An arginine on a helix of the target, the second of an adjacent pair, faced the light chain of the starting antibody Fv. The target was a DUF6894 domain-containing protein from Methylobacterium.

Target: MAERYYFRLSSDGETIEDEVGVLAASIAQAEAEALVLIEEFRRAGDLPDAGEGWRMEIHDGAGTVLRTLQLS

Starting Fv: VH: DVQLVESGGGLVQPGGSRKLSCAASGFTISTRLMHWVRQAPEKGLEWVAYILKGFSRAYYADTVKGRFTISRDNPKNTLFLQMTSLRSEDTAMYYCARAEFDYDYYPNGIVVWGAGTTVTVSS VL: DIQLTQSPASLAVSLGQRVTISCRASESLLYGGTQYLQWYQQKPGQPPKLLIYAASNLASGVPARFSGSGSGTDFSLNIHPVEEDDIAMYFCQQDDKTPLTFGGGTKLEIK

The two are predicted to dock like this:
């Protein structure tokens, strides 16, 4: 059963997030989508210091953080 | 059947504006990385822009930054390219395109292409 | 921006011959063990068709006579044996960094 997951990329004082999210069958699939997004931010030059000090949070529609990925 | 159909091309004067549309069928555009790619007459391919899935964030070629905006309307399953301050160098066939996503995620090869719509910028 | 230089710009060969098309990048396309280089075929009046992704992987439905190789900054598309259906333009494309860029193209003709 697919659920909508949302992503927040953050560091000290900076946050990049969007209300679009993705439909995924599981938190594991949502995590795979997050890894793709991290790569997209890298290629766009949006991750300074090779992502050091940044993290990607995956949350549900209620805002509960389900998973946190450290980028460095 | 996955299909992309571009429209909105035509003749426009330098400095003018034009909004291209790309109607998608057979998939939901918000689930895929979507591109615009153009090709001037008798010339090569030039990437124009793409828009991320899961975000409304977009990225542009240097040649169009500040003048073009990629966007999508999820209820209508339609991708757009808003073009302003058009120049003769923008004359091209404009393709709407979808990257093939798989869980390897890289690289995002572009597999699905529309037939294109032509924009001609001429006085 | 990453510049891609293709050579030759055009060539004509006989059926059954081997063709090698070169693509050189202005900086390495290697990141995390992956080469961010694709090859496309474009026949007259048609949109491009993906042939090779990640430098060396054959896209679904593409004949095995197409192959890709190379790493870092130097890449090649190989076609052997060349068939009449291969008359087309060929483009390399990088997606390691935005702006995404294409090579200038190579026109293949059959004598």
């Amino acid at each position: 059963m697919a659920e909508r997951y949302y992503f927040r990329l953050s560091s000290d004082g900076e946050t990049i997030e969007d209300e679009v999210g993705v439909l995924a069958a599981s938190i594991a699939q949502a995590e795979a989508e997050a890894l793709v997004l991290i790569e997209e931010f890298r290629r766009a030059g949006d991750l300074p210091d090779a992502g050091e000090g940044w993290r990607m949070e995956i949350h549900d529609g209620a805002g509960t953080v389900l998973r946190t990925l450290q980028l460095s | 059947d996955v299909q992309l159909v571009e429209s909105g091309g035509g003749l426009v004067q330098p400095g003018g504006s034009r909004k291209l549309s790309c109607a998608a069928s057979g998939f939901t555009i918000s689930t895929r990385l979507m591109h615009w790619v153009r090709q001037a007459p008798e010339k090569g391919l030039e990437w124009v822009a793409y828009i991320l899935k899961g975000f409304s964030r977009a990225y542009y070629a240097d040649t169009v930054k500040g003048r073009f905006t990629i966007s999508r309307d999820n209820p209508k399953n339609t991708l757009f390219l808003q073009m302003t301050s058009l120049r003769s160098e923008d004359t091209a066939m404009y393709y709407c395109a979808r990257a093939e996503f798989d869980y390897d995620y890289y690289p995002n090869g572009i597999v699905v292409w529309g037939a294109g719509t032509t924009v001609t910028v001429s006085s | 921006d990453i510049q891609l230089t293709q050579s030759p710009a055009s060539l004509a060969v006989s059926l059954g011959q081997r063709v090698t098309i070169s693509c050189r990048a202005s900086e390495s396309l290697l990141y995390g063990g992956t080469q961010y280089l694709q090859w496309y075929q474009q026949k007259p009046g048609q949109p491009p068709k993906l042939l090779i992704y990640a430098a060396s992987n054959l896209a679904s439905g593409v004949p095995a006579r197409f192959s890709g190789s190379g790493s870092g900054t130097d890449f090649s598309l190989n076609i052997h044996p060349v068939e009449e259906d291969d008359i087309a333009m060929y483009f390399c494309q990088q997606d390691d960094k935005t702006p995404l860029t294409f090579g200038g193209g190579t026109k293949l003709e059959i004598k």

All structures and binding outcomes here came from computation, not measurement. Numbering is sequential along each chain, and "the template" means the best design so far.

That arginine was Arg43, and together with target Arg42 it paired with light Asp95 and Asp96. Heavy CDR-H2 covered a hydrophobic patch around target Phe7, Leu37 and Phe41.

Round 1 tried heavy L33F+F55Y+Y103S with light D96N, which together were predicted to bind less tightly than the template. No reliable pose emerged, leaving only the old contacts to go on. Heavy Phe55 had occupied the hydrophobic patch, heavy Tyr103 had touched target Ala32, and light Asp96 had offered target Arg42 a charge that asparagine lacks.

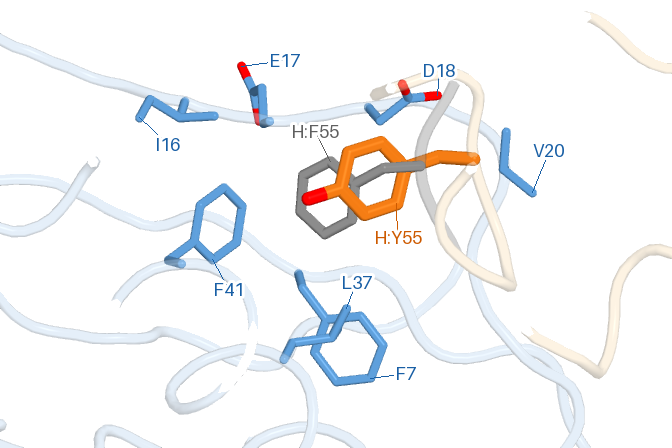
Heavy F55Y, laid onto the earlier pose near target Phe7, Leu37 and Phe41, with the old side chain gray, the new one orange and target residues blue. Dashes in these pictures mark polar contacts in a single prediction; the description keeps to bonds found in a majority of the models.

In round 2, given heavy L33Y+K53L+G54K and light D95T, the variant was expected to fall short of the template. Its placement was also uncertain. The edits removed the charges that had paired heavy Lys53 with target Glu33 and light Asp95 with target Arg43, a plausible cost.

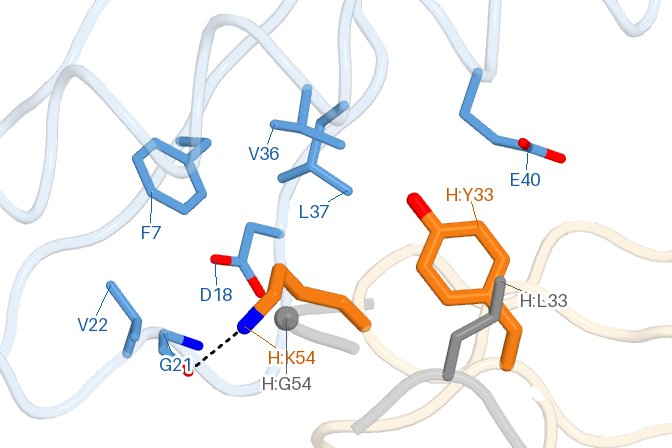
Heavy G54K and L33Y with target Phe7, Gly21 and Glu40.

Round 3, heavy Y105I with light Y31F+D95S, appeared to impair predicted binding, again without a dependable pose. Heavy Tyr105 had made no steady contact and light Tyr31 had leaned on target Arg42. Losing the light Asp95 charge was one suspect.

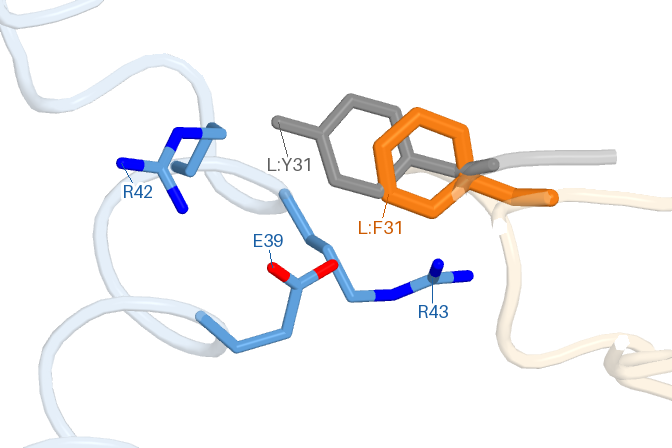
Light Y31F with target Glu39, Arg42 and Arg43.

Introduced in round 4, heavy R57P compromised the computed affinity and left the pose unresolved. The arginine had lain against target Ile16 and Phe41 while forming a salt bridge with Asp46. Proline offers neither that reach nor that charge, and may also have strained the loop.

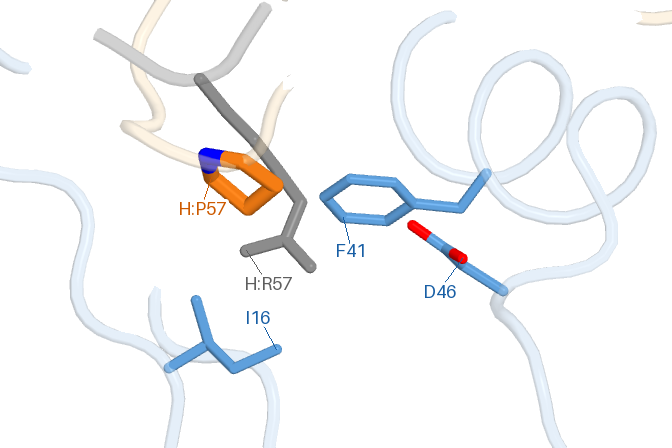
Heavy R57P with target Ile16, Phe41 and Asp46.

Round 5 modified the binder through heavy F55Y alone, and predicted affinity fell. The phenylalanine had nestled among target Phe7, Ile16, Glu17, Asp18, Leu37 and Phe41. No trustworthy pose showed the tyrosine, but its hydroxyl probably suited this tight, largely nonpolar spot poorly.

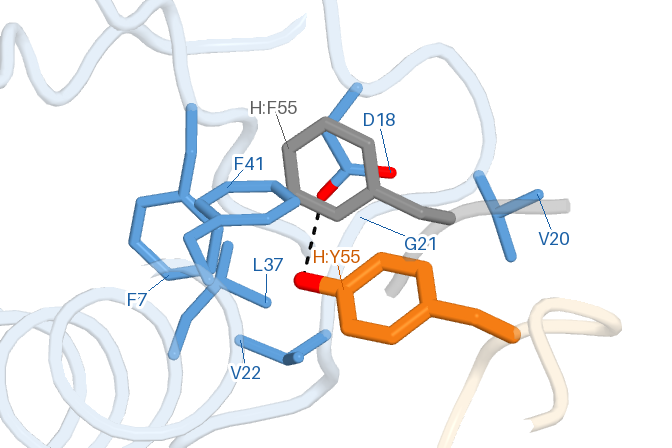
Heavy F55Y with target Phe7, Asp18, Leu37 and Phe41.

The round 6 variant, heavy R57Y with light Y31T+D96H, was modelled as binding less tightly than the template. It could not be placed with confidence either, and had given up the charged partners of target Asp46 and Arg42.

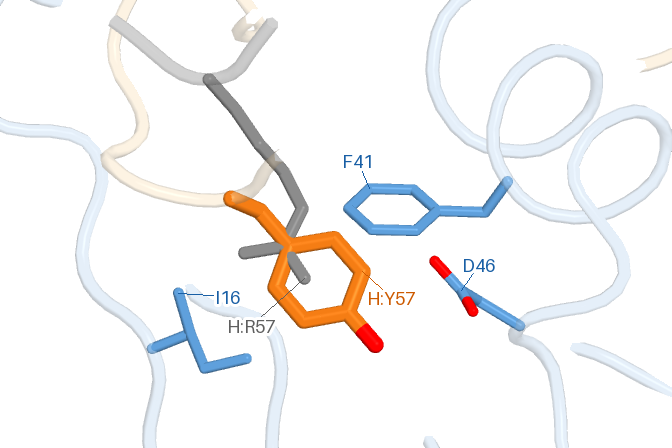
Heavy R57Y with target Ile16, Phe41 and Asp46.

In round 7, given heavy L52M and light Y31R+K97L+T98W, the variant was expected to surpass the template by far. Heavy Met52 extended the old contact with target Glu40 and Phe41 to Leu37. Light Leu97 rested against target Arg43, replacing a positive charge near it. Light Trp98 kept the backbone hydrogen bond to Arg43 and added one to the target Glu40 backbone.

Less favorably, light Arg31 sat beside the like-charged target Arg42, and light Asp95 lost its salt bridge in this model. No edit could be credited separately, and all four entered the template.

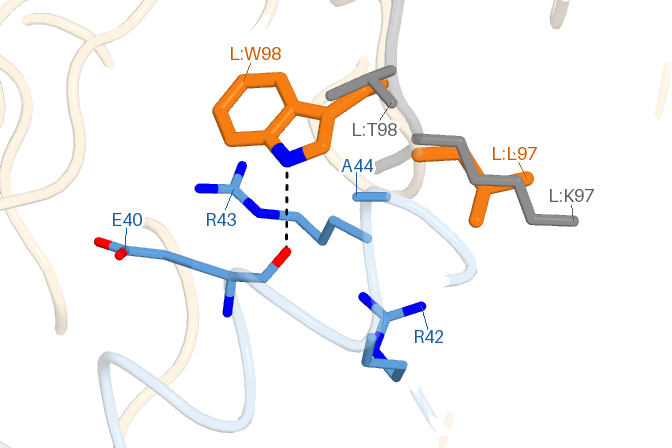
Light T98W and K97L with target Glu40, Arg42, Arg43 and Ala44.

Round 8, heavy G54L, appeared to improve predicted binding. By then the glycine only grazed the target, whereas leucine reached target Phe7, Asp18, Val20, Gly21, Val22 and Leu37. It probably filled vacant space along the hydrophobic patch, and it was carried forward.

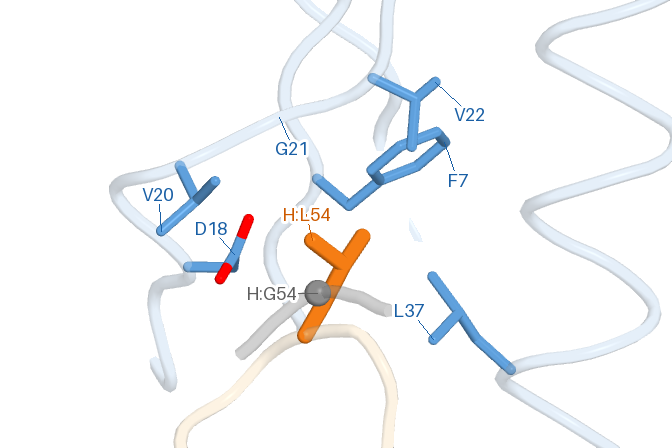
Heavy G54L with target Phe7, Val20, Val22 and Leu37.

Introduced in round 9, heavy A99E left the computed affinity about the same. Alanine had made no steady contact, while glutamate formed a salt bridge with target Arg43. The cost of stripping water from the charges may have offset the pairing. The template stayed unchanged.

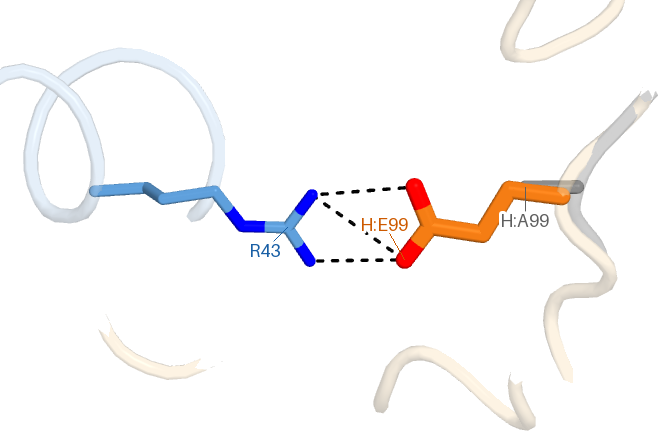
Heavy A99E with target Arg43.

Round 10 brought heavy L33Y+Y59F+F101W and light D95L, and predicted affinity fell sharply. Heavy Phe59 lacked the hydroxyl that had bonded to target Asp46, and heavy Trp101 kept target Val36 but lost Glu39. Light Leu95 could not form the salt bridge to target Arg43, which the template had regained. Heavy Tyr33 lay closer against target Val36 and Glu40, apparently too little compensation.

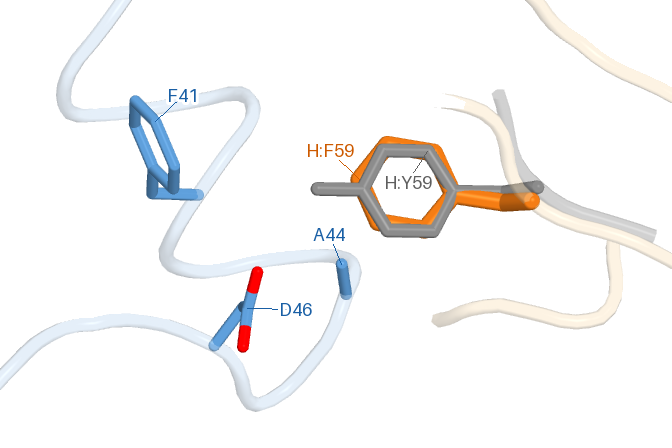
Heavy Y59F with target Phe41, Ala44 and Asp46.

The round 11 variant, light D95N+D96L+W98T, was predicted to bind far less tightly than the template. Positions 95 and 96 lost their salt bridges and backbone hydrogen bonds to the target arginines. Light Thr98 still held target Arg43 and Ala44 but no longer reached Glu40. Leaving the arginines without their aspartates seemed the likeliest cost.

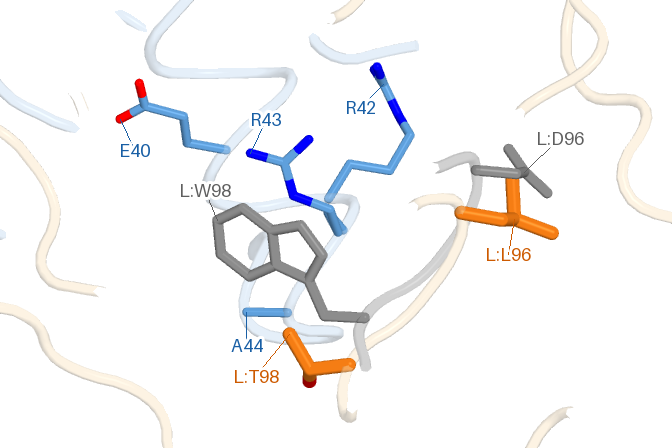
Light W98T and D96L with target Glu40, Arg42, Arg43 and Ala44.

In round 12, given heavy K53R and light D95N+D96L, the variant was expected to fall short of the template. Heavy Arg53 preserved the salt bridge to target Glu33, while the light chain again lost its bridges to the target arginines. Light Asn95 kept its backbone bond this time, and light Arg31 paired with target Glu39, perhaps explaining a smaller drop than in round 11.

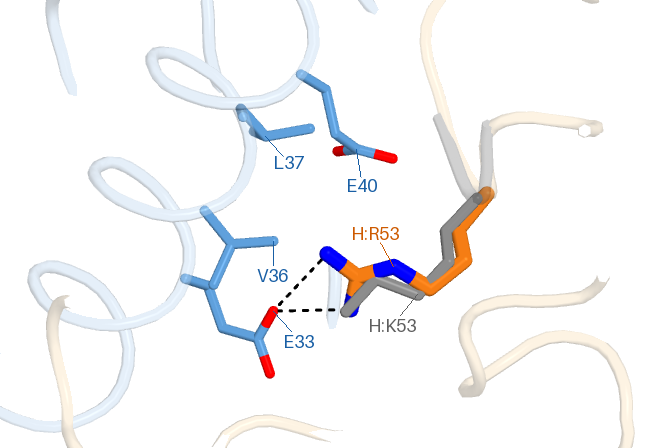
Heavy K53R with target Glu33, Val36, Leu37 and Glu40.

Round 13, heavy Y50G+Y105V with light Y36D+D96E, appeared to impair predicted binding. Light Glu96 retained the salt bridge to target Arg42 but not the backbone bond. Light Asp36 traded a hydrogen bond with target Glu39 for a bridge to Arg43. Heavy Gly50 abandoned target Glu40, and heavy position 105 still made no steady contact. Extra negative charge apparently could not replace the lost contacts.

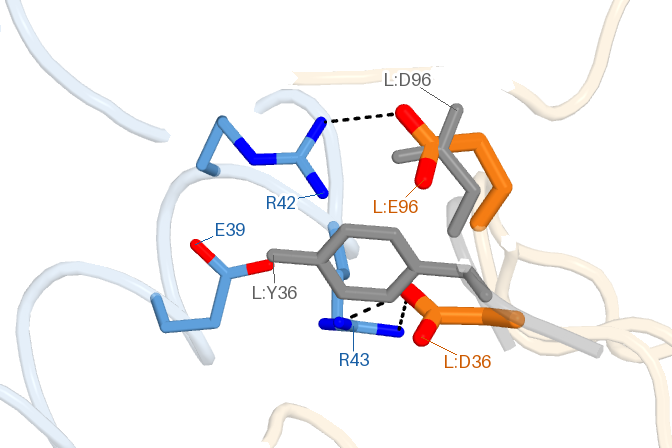
Light D96E and Y36D with target Glu39, Arg42 and Arg43.

Introduced in round 14, heavy T28P+A99E with light W98T improved the computed affinity, and all three joined the template. Heavy Glu99 bridged to target Arg43 despite lying near the like-charged Glu40. Light Thr98 gave up target Glu40 but added a hydrogen bond to the Arg43 backbone, and heavy Tyr50 now bonded to Arg43 too. Heavy position 28 made no steady contact before or after.

Since A99E alone had been neutral and W98T had featured in a losing variant, the gain may have depended on the combination.

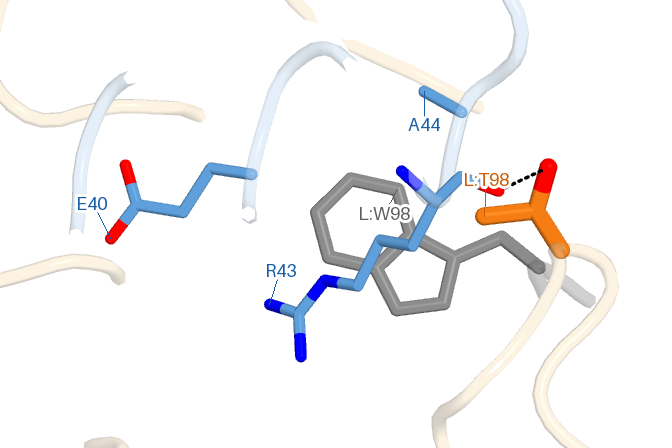
Light W98T with target Glu40, Arg43 and Ala44.

Round 15 brought heavy F55L and light Y36W+D96L+T98F, and predicted affinity fell steeply. Heavy Leu55 touched target Leu37 and Phe41 but lost Phe7, Ile16 and Met56, probably underfilling the patch. Light Trp36 lost the hydrogen bond to target Glu39, light Leu96 the bridge to Arg42, and light Phe98 the extra bond to the Arg43 backbone.

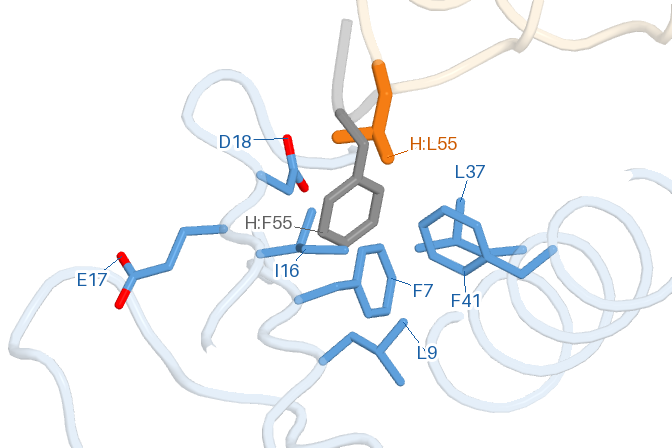
Heavy F55L with target Phe7, Ile16, Leu37 and Phe41.

The round 16 variant, heavy Y50H+L54M with light L100S, was modelled as binding less tightly than the template. Heavy His50 lost the tyrosine's hydrogen bonds to target Arg43 and the Glu40 backbone, perhaps being too short. Heavy Met54 kept most of leucine's contacts but missed target Val20, and light Ser100 gave up a faint touch on Arg43.

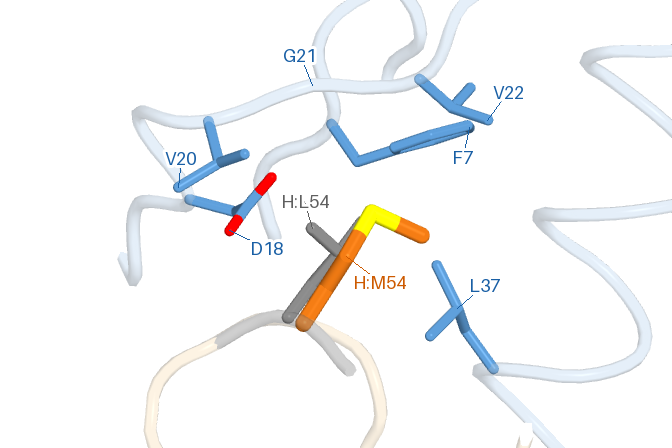
Heavy L54M with target Phe7, Val20 and Leu37.

The best design was therefore that of round 14, carrying heavy T28P+L52M+G54L+A99E and light Y31R+K97L. It had a confidently modelled interface and was predicted to bind far better than the start.

Final Fv: VH: DVQLVESGGGLVQPGGSRKLSCAASGFPISTRLMHWVRQAPEKGLEWVAYIMKLFSRAYYADTVKGRFTISRDNPKNTLFLQMTSLRSEDTAMYYCAREEFDYDYYPNGIVVWGAGTTVTVSS VL: DIQLTQSPASLAVSLGQRVTISCRASESLLRGGTQYLQWYQQKPGQPPKLLIYAASNLASGVPARFSGSGSGTDFSLNIHPVEEDDIAMYFCQQDDLTPLTFGGGTKLEIK

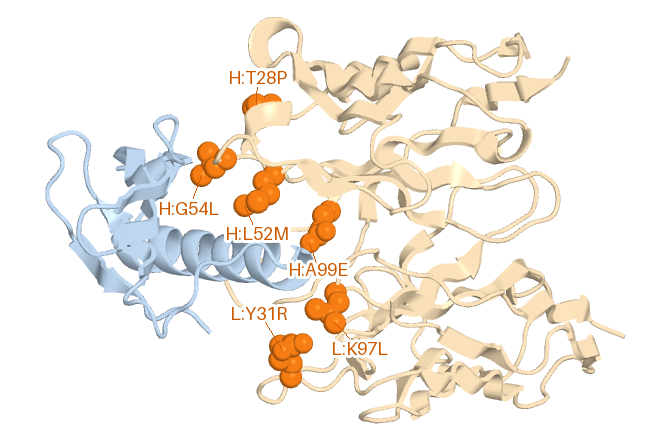
The final complex, with the target pale blue, the binder pale orange and side chains that differ from the start as orange spheres.

Overall, the predictions favored nonpolar side chains over target Phe7, Leu37 and Phe41: phenylalanine at heavy 55, leucine at heavy 54 and, less certainly, methionine at heavy 52. Around target Arg42 and Arg43, they favored aspartates at light 95 and 96, supported by heavy Tyr50, heavy Glu99 and light Thr98, though mostly on evidence from combined edits. The target's acidic residues were met by a positive charge at heavy 53 for Glu33, heavy Arg57 and Tyr59 for Asp46, and light Tyr36 for Glu39.

The clearest edits to avoid were tyrosine at heavy 55 and proline at heavy 57. Every variant that neutralized light Asp95 or Asp96, or shortened heavy Tyr50, was also predicted to bind worse, and an added salt bridge did not by itself ensure a predicted gain.